Client: This site on the Staphylococcus signal transduction protein TRAP mixes greasy side chains with polar and charged ones. How can a nanobody cover the former without stranding the latter away from water?

Target: MITINAIMKVNPAQRENYLELVKPLVEGANNEPGSLFYQHFEQTNEPNTFAFIERYEDEAAVEAHNNSAHFQQFFKEVSQYLVEKPEIKVLQDKA

Starting nanobody: QLQLQESGPGLVKPSETLSLTCTVSGGSLISPISRIGWIRQPPGKGLEWIGHIMLGFFPEYEPSLENRVTISVDTSKNQFSLKLSSVTAADTAVYYCARYNLIKREYHRGQGTLVTVSS

Backbone model:
Amino acid sequence: MITINAIMKVNPAQRENYLELVKPLVEGANNEPGSLFYQHFEQTNEPNTFAFIERYEDEAAVEAHNNSAHFQQFFKEVSQYLVEKPEIKVLQDKA
Amino acid sequence: QLQLQESGPGLVKPSETLSLTCTVSGGSLISPISRIGWIRQPPGKGLEWIGHIMLGFFPEYEPSLENRVTISVDTSKNQFSLKLSSVTAADTAVYYCARYNLIKREYHRGQGTLVTVSS
């Protein structure tokens, strides 16, 4: 099992544009057969700081997500809404 | 399956810009679990990290090269590039494009291309 946490700090002026971009990503990711968990959260004490918490069966499932149309569209457009680079952590469960 | 292929001129004049392209097949450029970038090996020396780019938009460069290097991405061609400005003979090296996998913790690199800086 592979876990990915991504922290996204969004420009407040772009909040609604960012949230609209996230909708098809989350929907598409939850329809992937190898996606075990894919949710988007907002930090309660820091508006416009969001987290993706993602879990996948294996590396092939992660690659399928990365190659998906919904992921590619998201990453094509998301950087314009961010105030800094995302923080991404990757954890692998050893079976 | 994943393949990286360097292309570009093998000879560059001093003070000009070294320009290389990496064509990626068998995988996407944009991945939160990997980094794409460039390394080089000068004659008689070890491998030197030049820089990488995260997610197509967030480059990090070797500090000694930072003022001369640009890495950019063309997702429509599944390619990324290196530009190194104001070259000297010290920039003569075999240049490799590479993809680092954060899960496997290993590099997948191309065959390498020799670039000679000479008048």

Consultant: Every structure and outcome here is a prediction, with no measured affinity behind it. Numbering runs sequentially along each chain, not by an antibody scheme.

In the binder's CDR1 loop, I30, P32 and I33 meet hydrophobic target residues including F75, F71 and I4, while S31 hydrogen-bonds to target N66. CDR2 lays M54, L55, F57 and F58 across target F75, S79, K85 and P86, and its E60 pairs with K85. CDR3 gathers N101, I103 and K104 around target E59. All mutations are in the binder, and each design is compared with the baseline, the best one so far.

Client: What do M54→E and N101→D do?

Consultant: They are predicted to be harmless, but bring no gain and are not kept. E54 in CDR2 trades packing on target K85 and P86 for a salt bridge to K85. D101 replaces a hydrogen bond to target E59 with a like charge beside it, so attraction and repulsion may cancel.

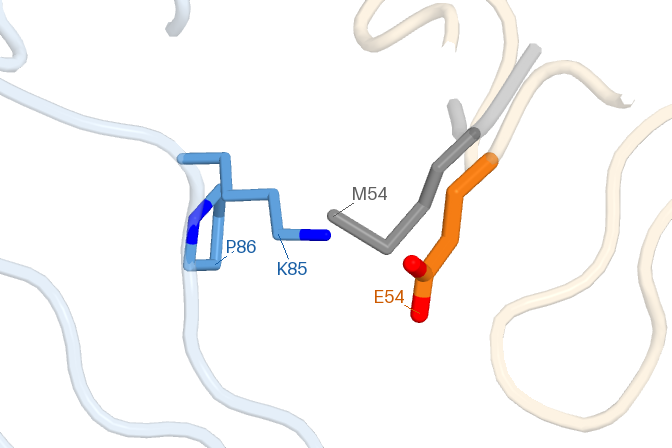
M54→E is shown by target K85 and P86, with the old side chain gray, the new one orange and target residues blue. Here and below, any dashes link polar atoms that lie close in one sampled model; some don't hold up in repeat predictions, and the text doesn't count them.

Client: And M54→D with F57→G?

Consultant: This pair is predicted to destabilize the complex. M54 rested on target K85 and P86, and F57 on target F75 and S79; the mutant has no reliable placement. Lost packing or a floppier CDR2 could be responsible.

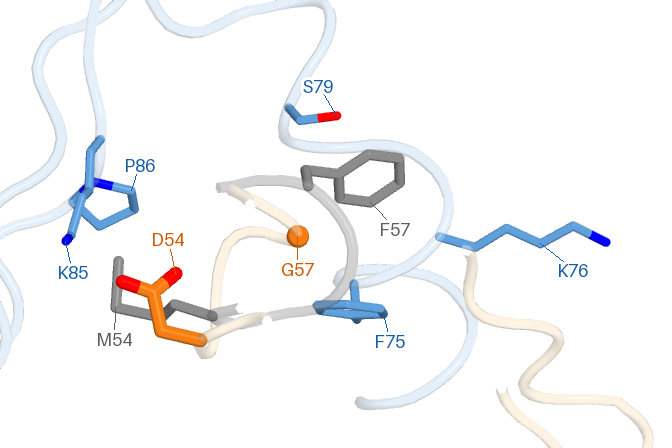
M54→D and F57→G appear with target F75, S79, K85 and P86.

Client: What about I103→K in CDR3?

Consultant: It is predicted to be harmful. Isoleucine nestles among target I2, E59, V90 and Q92, whereas the lysine design finds no convincing fit. A charge probably suits this partly greasy spot poorly, despite the nearby acid.

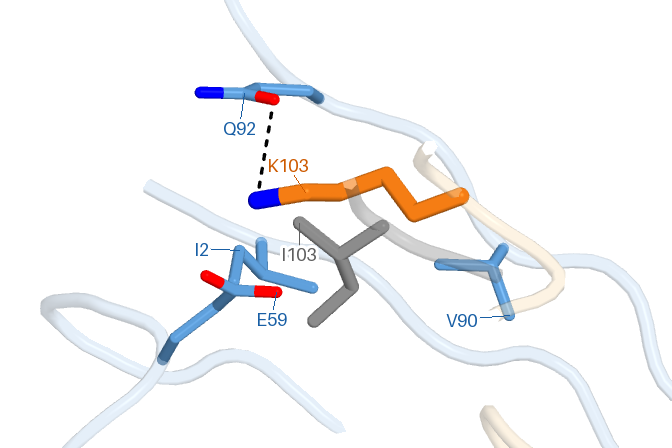
I103→K is drawn among target I2, E59, V90 and Q92.

Client: How do M54→Y and F58→K fare?

Consultant: Predicted stability stays about level. Both original residues touched target K85 and P86; now Y54 reaches target I88 and K58 has no lasting partner. Binder F57 takes up the vacated surface, perhaps compensating, though CDR1 loses some packing.

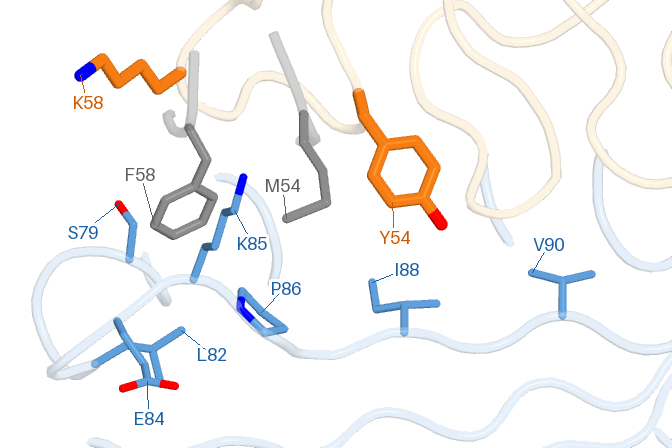
M54→Y and F58→K are shown near target K85, P86 and I88.

Client: What happens with F57→W?

Consultant: It is predicted to be harmless. The larger ring retains target F75 and S79 and adds V78 and P86, yet the extra coverage earns no advantage.

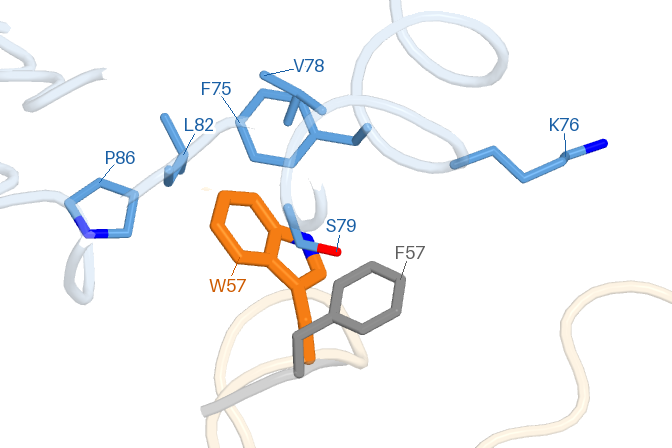
F57→W appears beside target F75, V78, S79 and P86.

Client: And I30→Q with E60→M?

Consultant: Together they are predicted to be harmful. They remove a hydrophobic partner for target F75 and the salt bridge to target K85, and no trustworthy bound arrangement emerges. Either loss might matter.

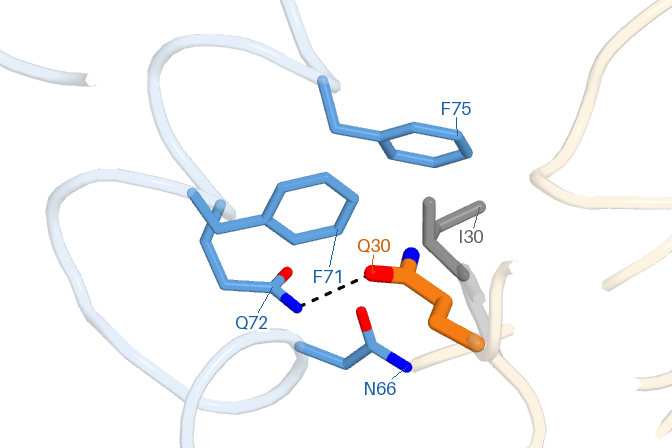
I30→Q is drawn with target N66, F71, Q72 and F75.

Client: What of S31→H with N101→D?

Consultant: The predicted effect is neutral. Serine's hydrogen bond to target N66 gives way to histidine packing there and bonding to target E63. D101 loses the bond to target E59, suggesting that this bond is dispensable or its loss is offset.

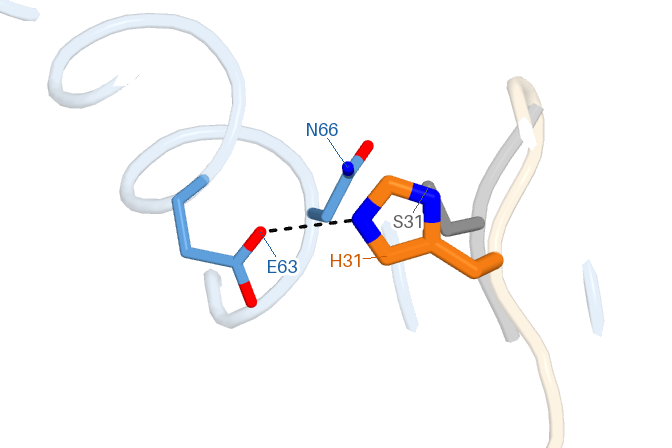
S31→H is shown with target E63 and N66.

Client: How does F57→I compare?

Consultant: It is predicted to be harmless. Isoleucine only grazes target S79 and leaves target F75, so an aromatic ring seems unnecessary here.

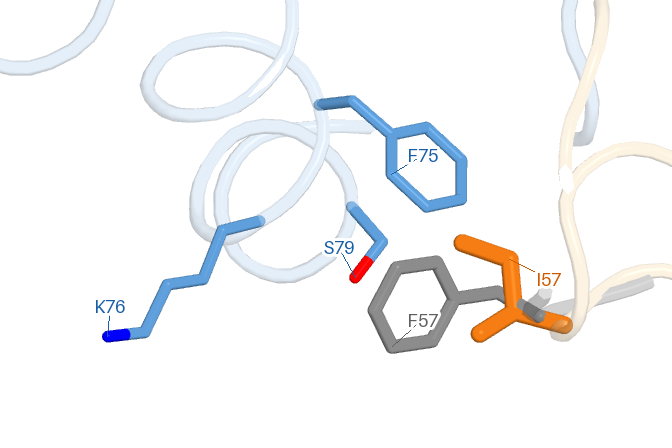
F57→I appears near target F75, K76 and S79.

Client: And F57→L?

Consultant: Little change in stability is predicted, so the starting design remains the baseline. Leucine keeps target F75 but loses target S79. This position appears indifferent to which sizeable hydrophobic residue fills it.

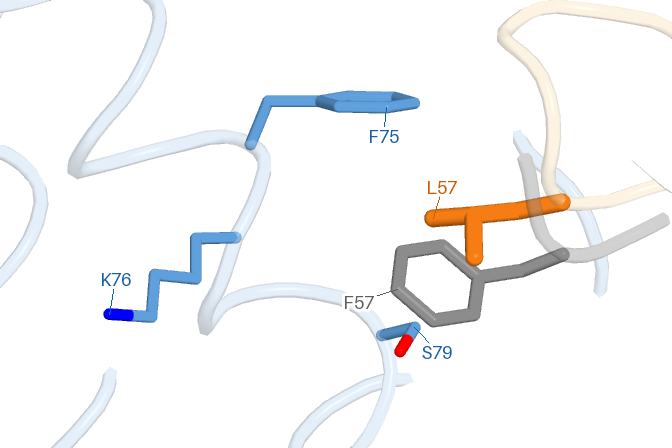
F57→L is drawn beside target F75, K76 and S79.

Client: What does P32→H do in CDR1?

Consultant: It is predicted to stabilize the complex, and becomes the baseline. Proline lay against target F71 and I88. Histidine packs against target I4 and F71 while hydrogen-bonding to target E54 and N66. Its ring offers both a flat face and polar nitrogens, which plausibly suits this mixed pocket. Nearby, binder S28 and the I30 backbone gain hydrogen bonds to target Q72.

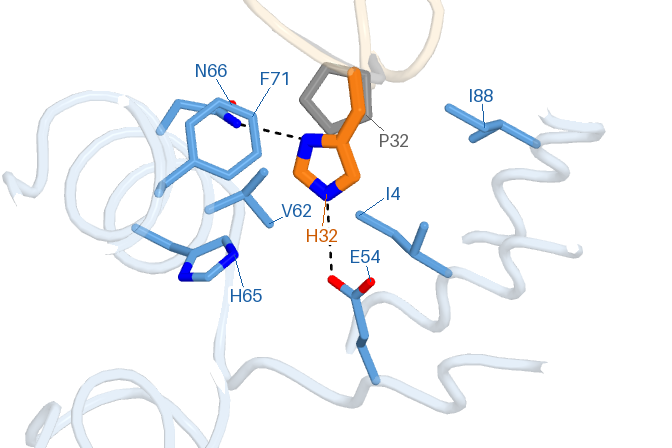
P32→H is shown among target I4, E54, N66, F71 and I88.

Client: On that baseline, what about I30→N and I33→V?

Consultant: They are predicted to be harmless, and the baseline stands. The smaller V33 preserves packing with target I4, V62 and V90. N30 only brushes target N66, Q72 and F75, without the backbone bond to Q72. A new bond from the binder's H32 backbone to target N66 may compensate.

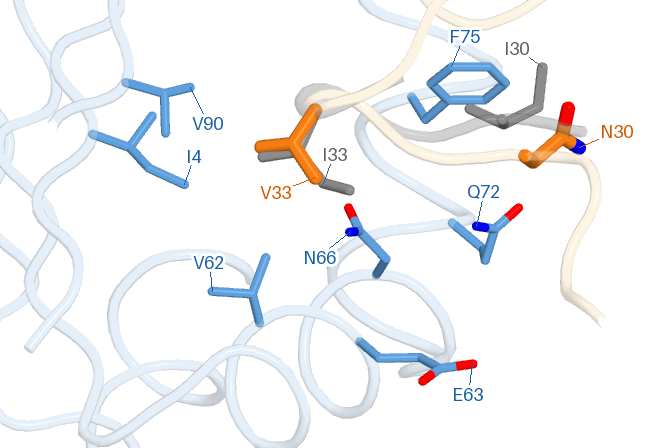
I30→N and I33→V appear with target I4, V62, N66, Q72, F75 and V90.

Client: And F58→H with I103→M?

Consultant: This design is predicted to destabilize the complex. F58 covered target S79, K85 and P86, but histidine holds no stable contact. M103 keeps target I2, E59 and V62 and adds V90. Meanwhile binder H32 loses target I4 and E54. Since an earlier design tolerates losing the contacts at position 58, the disturbance in CDR1 may contribute, and neither mutation can be blamed alone.

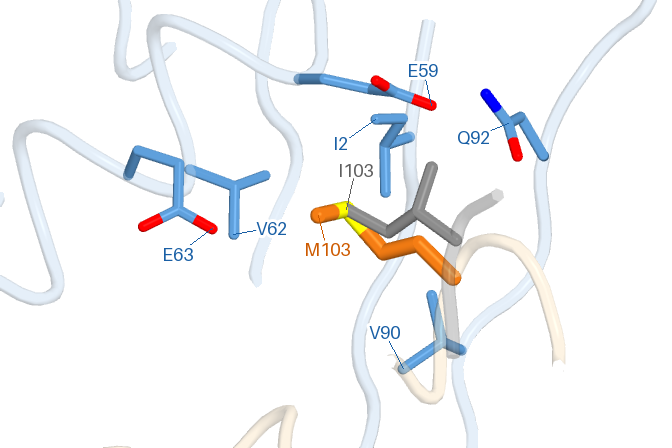
I103→M is drawn among target I2, E59, V62 and V90.

Client: How about I103→Y and K104→H?

Consultant: No real change is predicted. Tyrosine keeps target I2 and E59, exchanges V62 for V90 and hydrogen-bonds to target Q92. H104 swaps the salt bridge to target E59 for a hydrogen bond. CDR3 apparently has room for a large uncharged ring at 103, at least in this pairing.

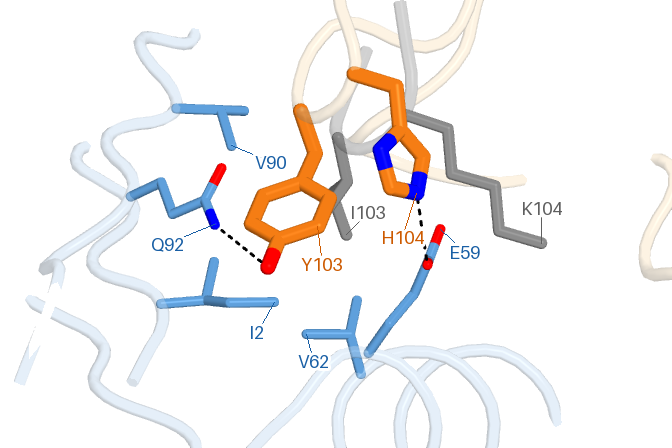
I103→Y and K104→H are shown with target I2, E59, V90 and Q92.

Client: What comes of S31→L with H32→N?

Consultant: The combination is predicted to be harmful. L31 still bonds to target N66, through its backbone, and touches target F75. N32 retains target F71 but loses histidine's packing on target I4 and its bonds to target E54 and N66. Asparagine may be too small to span the pocket, although the leucine could share responsibility.

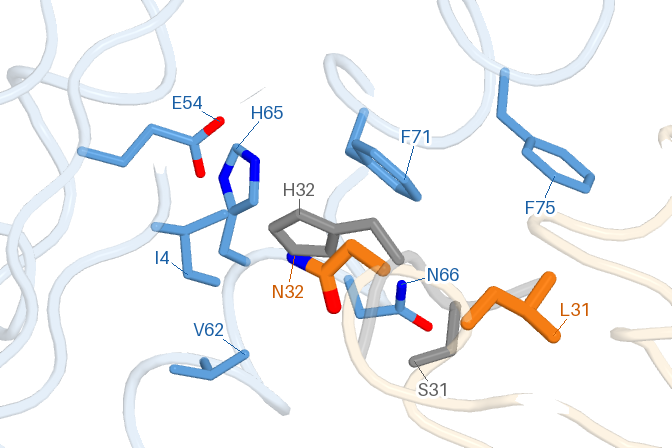
S31→L and H32→N appear with target I4, E54, N66, F71 and F75.

Client: And F57→T with K104→R?

Consultant: They are predicted to be helpful, and both join H32 in the baseline. F57 was simply resting on target S79; threonine keeps that contact and adds a hydrogen bond, a natural match for serine. R104 retains lysine's packing and salt bridge with target E59. Elsewhere, binder F58 reaches target L82, and binder I30 packs against target F71 and Q72 as the hydrogen bonds to Q72 disappear. The gain cannot be assigned to either mutation alone.

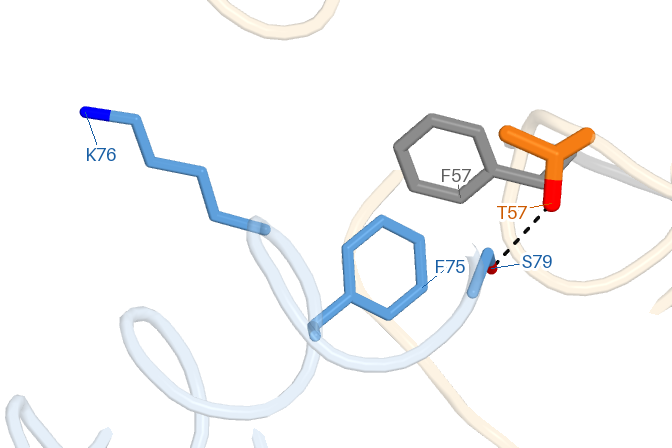
F57→T is drawn near target F75, K76 and S79.

Client: What does I30→N do by itself here?

Consultant: It is predicted to destabilize the complex. Isoleucine lay against target F71, Q72 and F75; asparagine gains hydrogen bonds to Q72 but gives up F71, and binder I33 loses target V90. The same mutation is tolerated alongside I33→V on the previous baseline, perhaps because I30 has less packing to lose there.

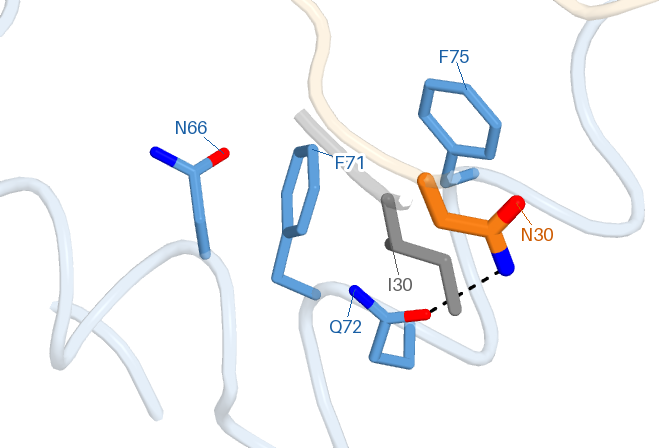
I30→N is shown beside target F71, Q72 and F75.

Client: And I30→W with S31→V?

Consultant: They are predicted to be very harmful. Tryptophan keeps target F75 but loses F71 and Q72, while valine touches target N66 without serine's hydrogen bond. An oversized ring and a missing hydroxyl may both impair the fit of CDR1.

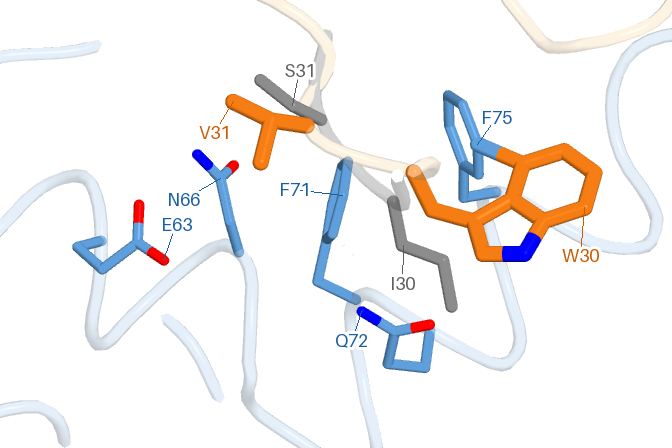
I30→W and S31→V appear with target N66, F71, Q72 and F75.

Client: Which design is best overall?

Consultant: The one carrying P32→H, F57→T and K104→R. It is predicted to be far better than the start, with moderate confidence in its modelled interface.

Final nanobody: QLQLQESGPGLVKPSETLSLTCTVSGGSLISHISRIGWIRQPPGKGLEWIGHIMLGTFPEYEPSLENRVTISVDTSKNQFSLKLSSVTAADTAVYYCARYNLIRREYHRGQGTLVTVSS

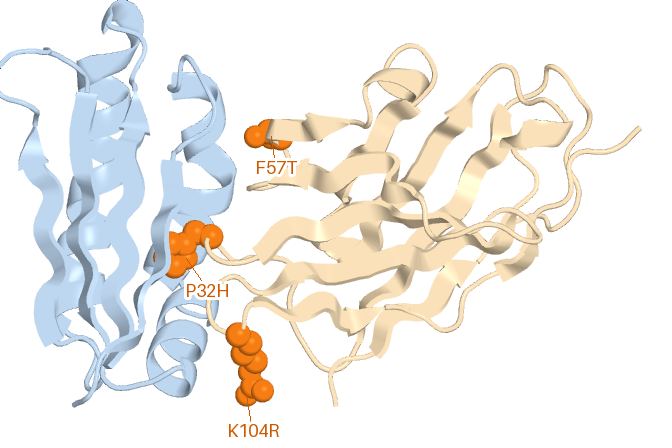
The whole complex shows the target in pale blue and the binder in pale orange, with P32→H, F57→T and K104→R as orange spheres.

Client: So what does this target want from a binder?

Consultant: The predictions favor hydrophobic packing with polar groups placed where the target can answer them. In CDR1, the clearest case is histidine at 32, joining target I4 and F71 to the polar E54 and N66. Around it they favor isoleucine at 30 against the target's phenylalanines, a hydrogen-bonding side chain at 31, and a branched hydrophobe at 33.

In CDR2, M54, L55 and F58 cover the surface around target P86, and E60 pairs with target K85. Position 57 tolerates several hydrophobes, but the favored design puts threonine beside target S79, together with arginine at 104 against target E59. Position 103 suits a bulky, uncharged side chain.

The predictions argue against lysine at 103 and, in the final setting, asparagine at 30. Paired mutations also cast doubt on tryptophan at 30, greasy residues at 31, asparagine at 32, glycine at 57 and removal of the binder's E60. Extra contacts alone are a poor guide, especially when they cost existing CDR1 packing.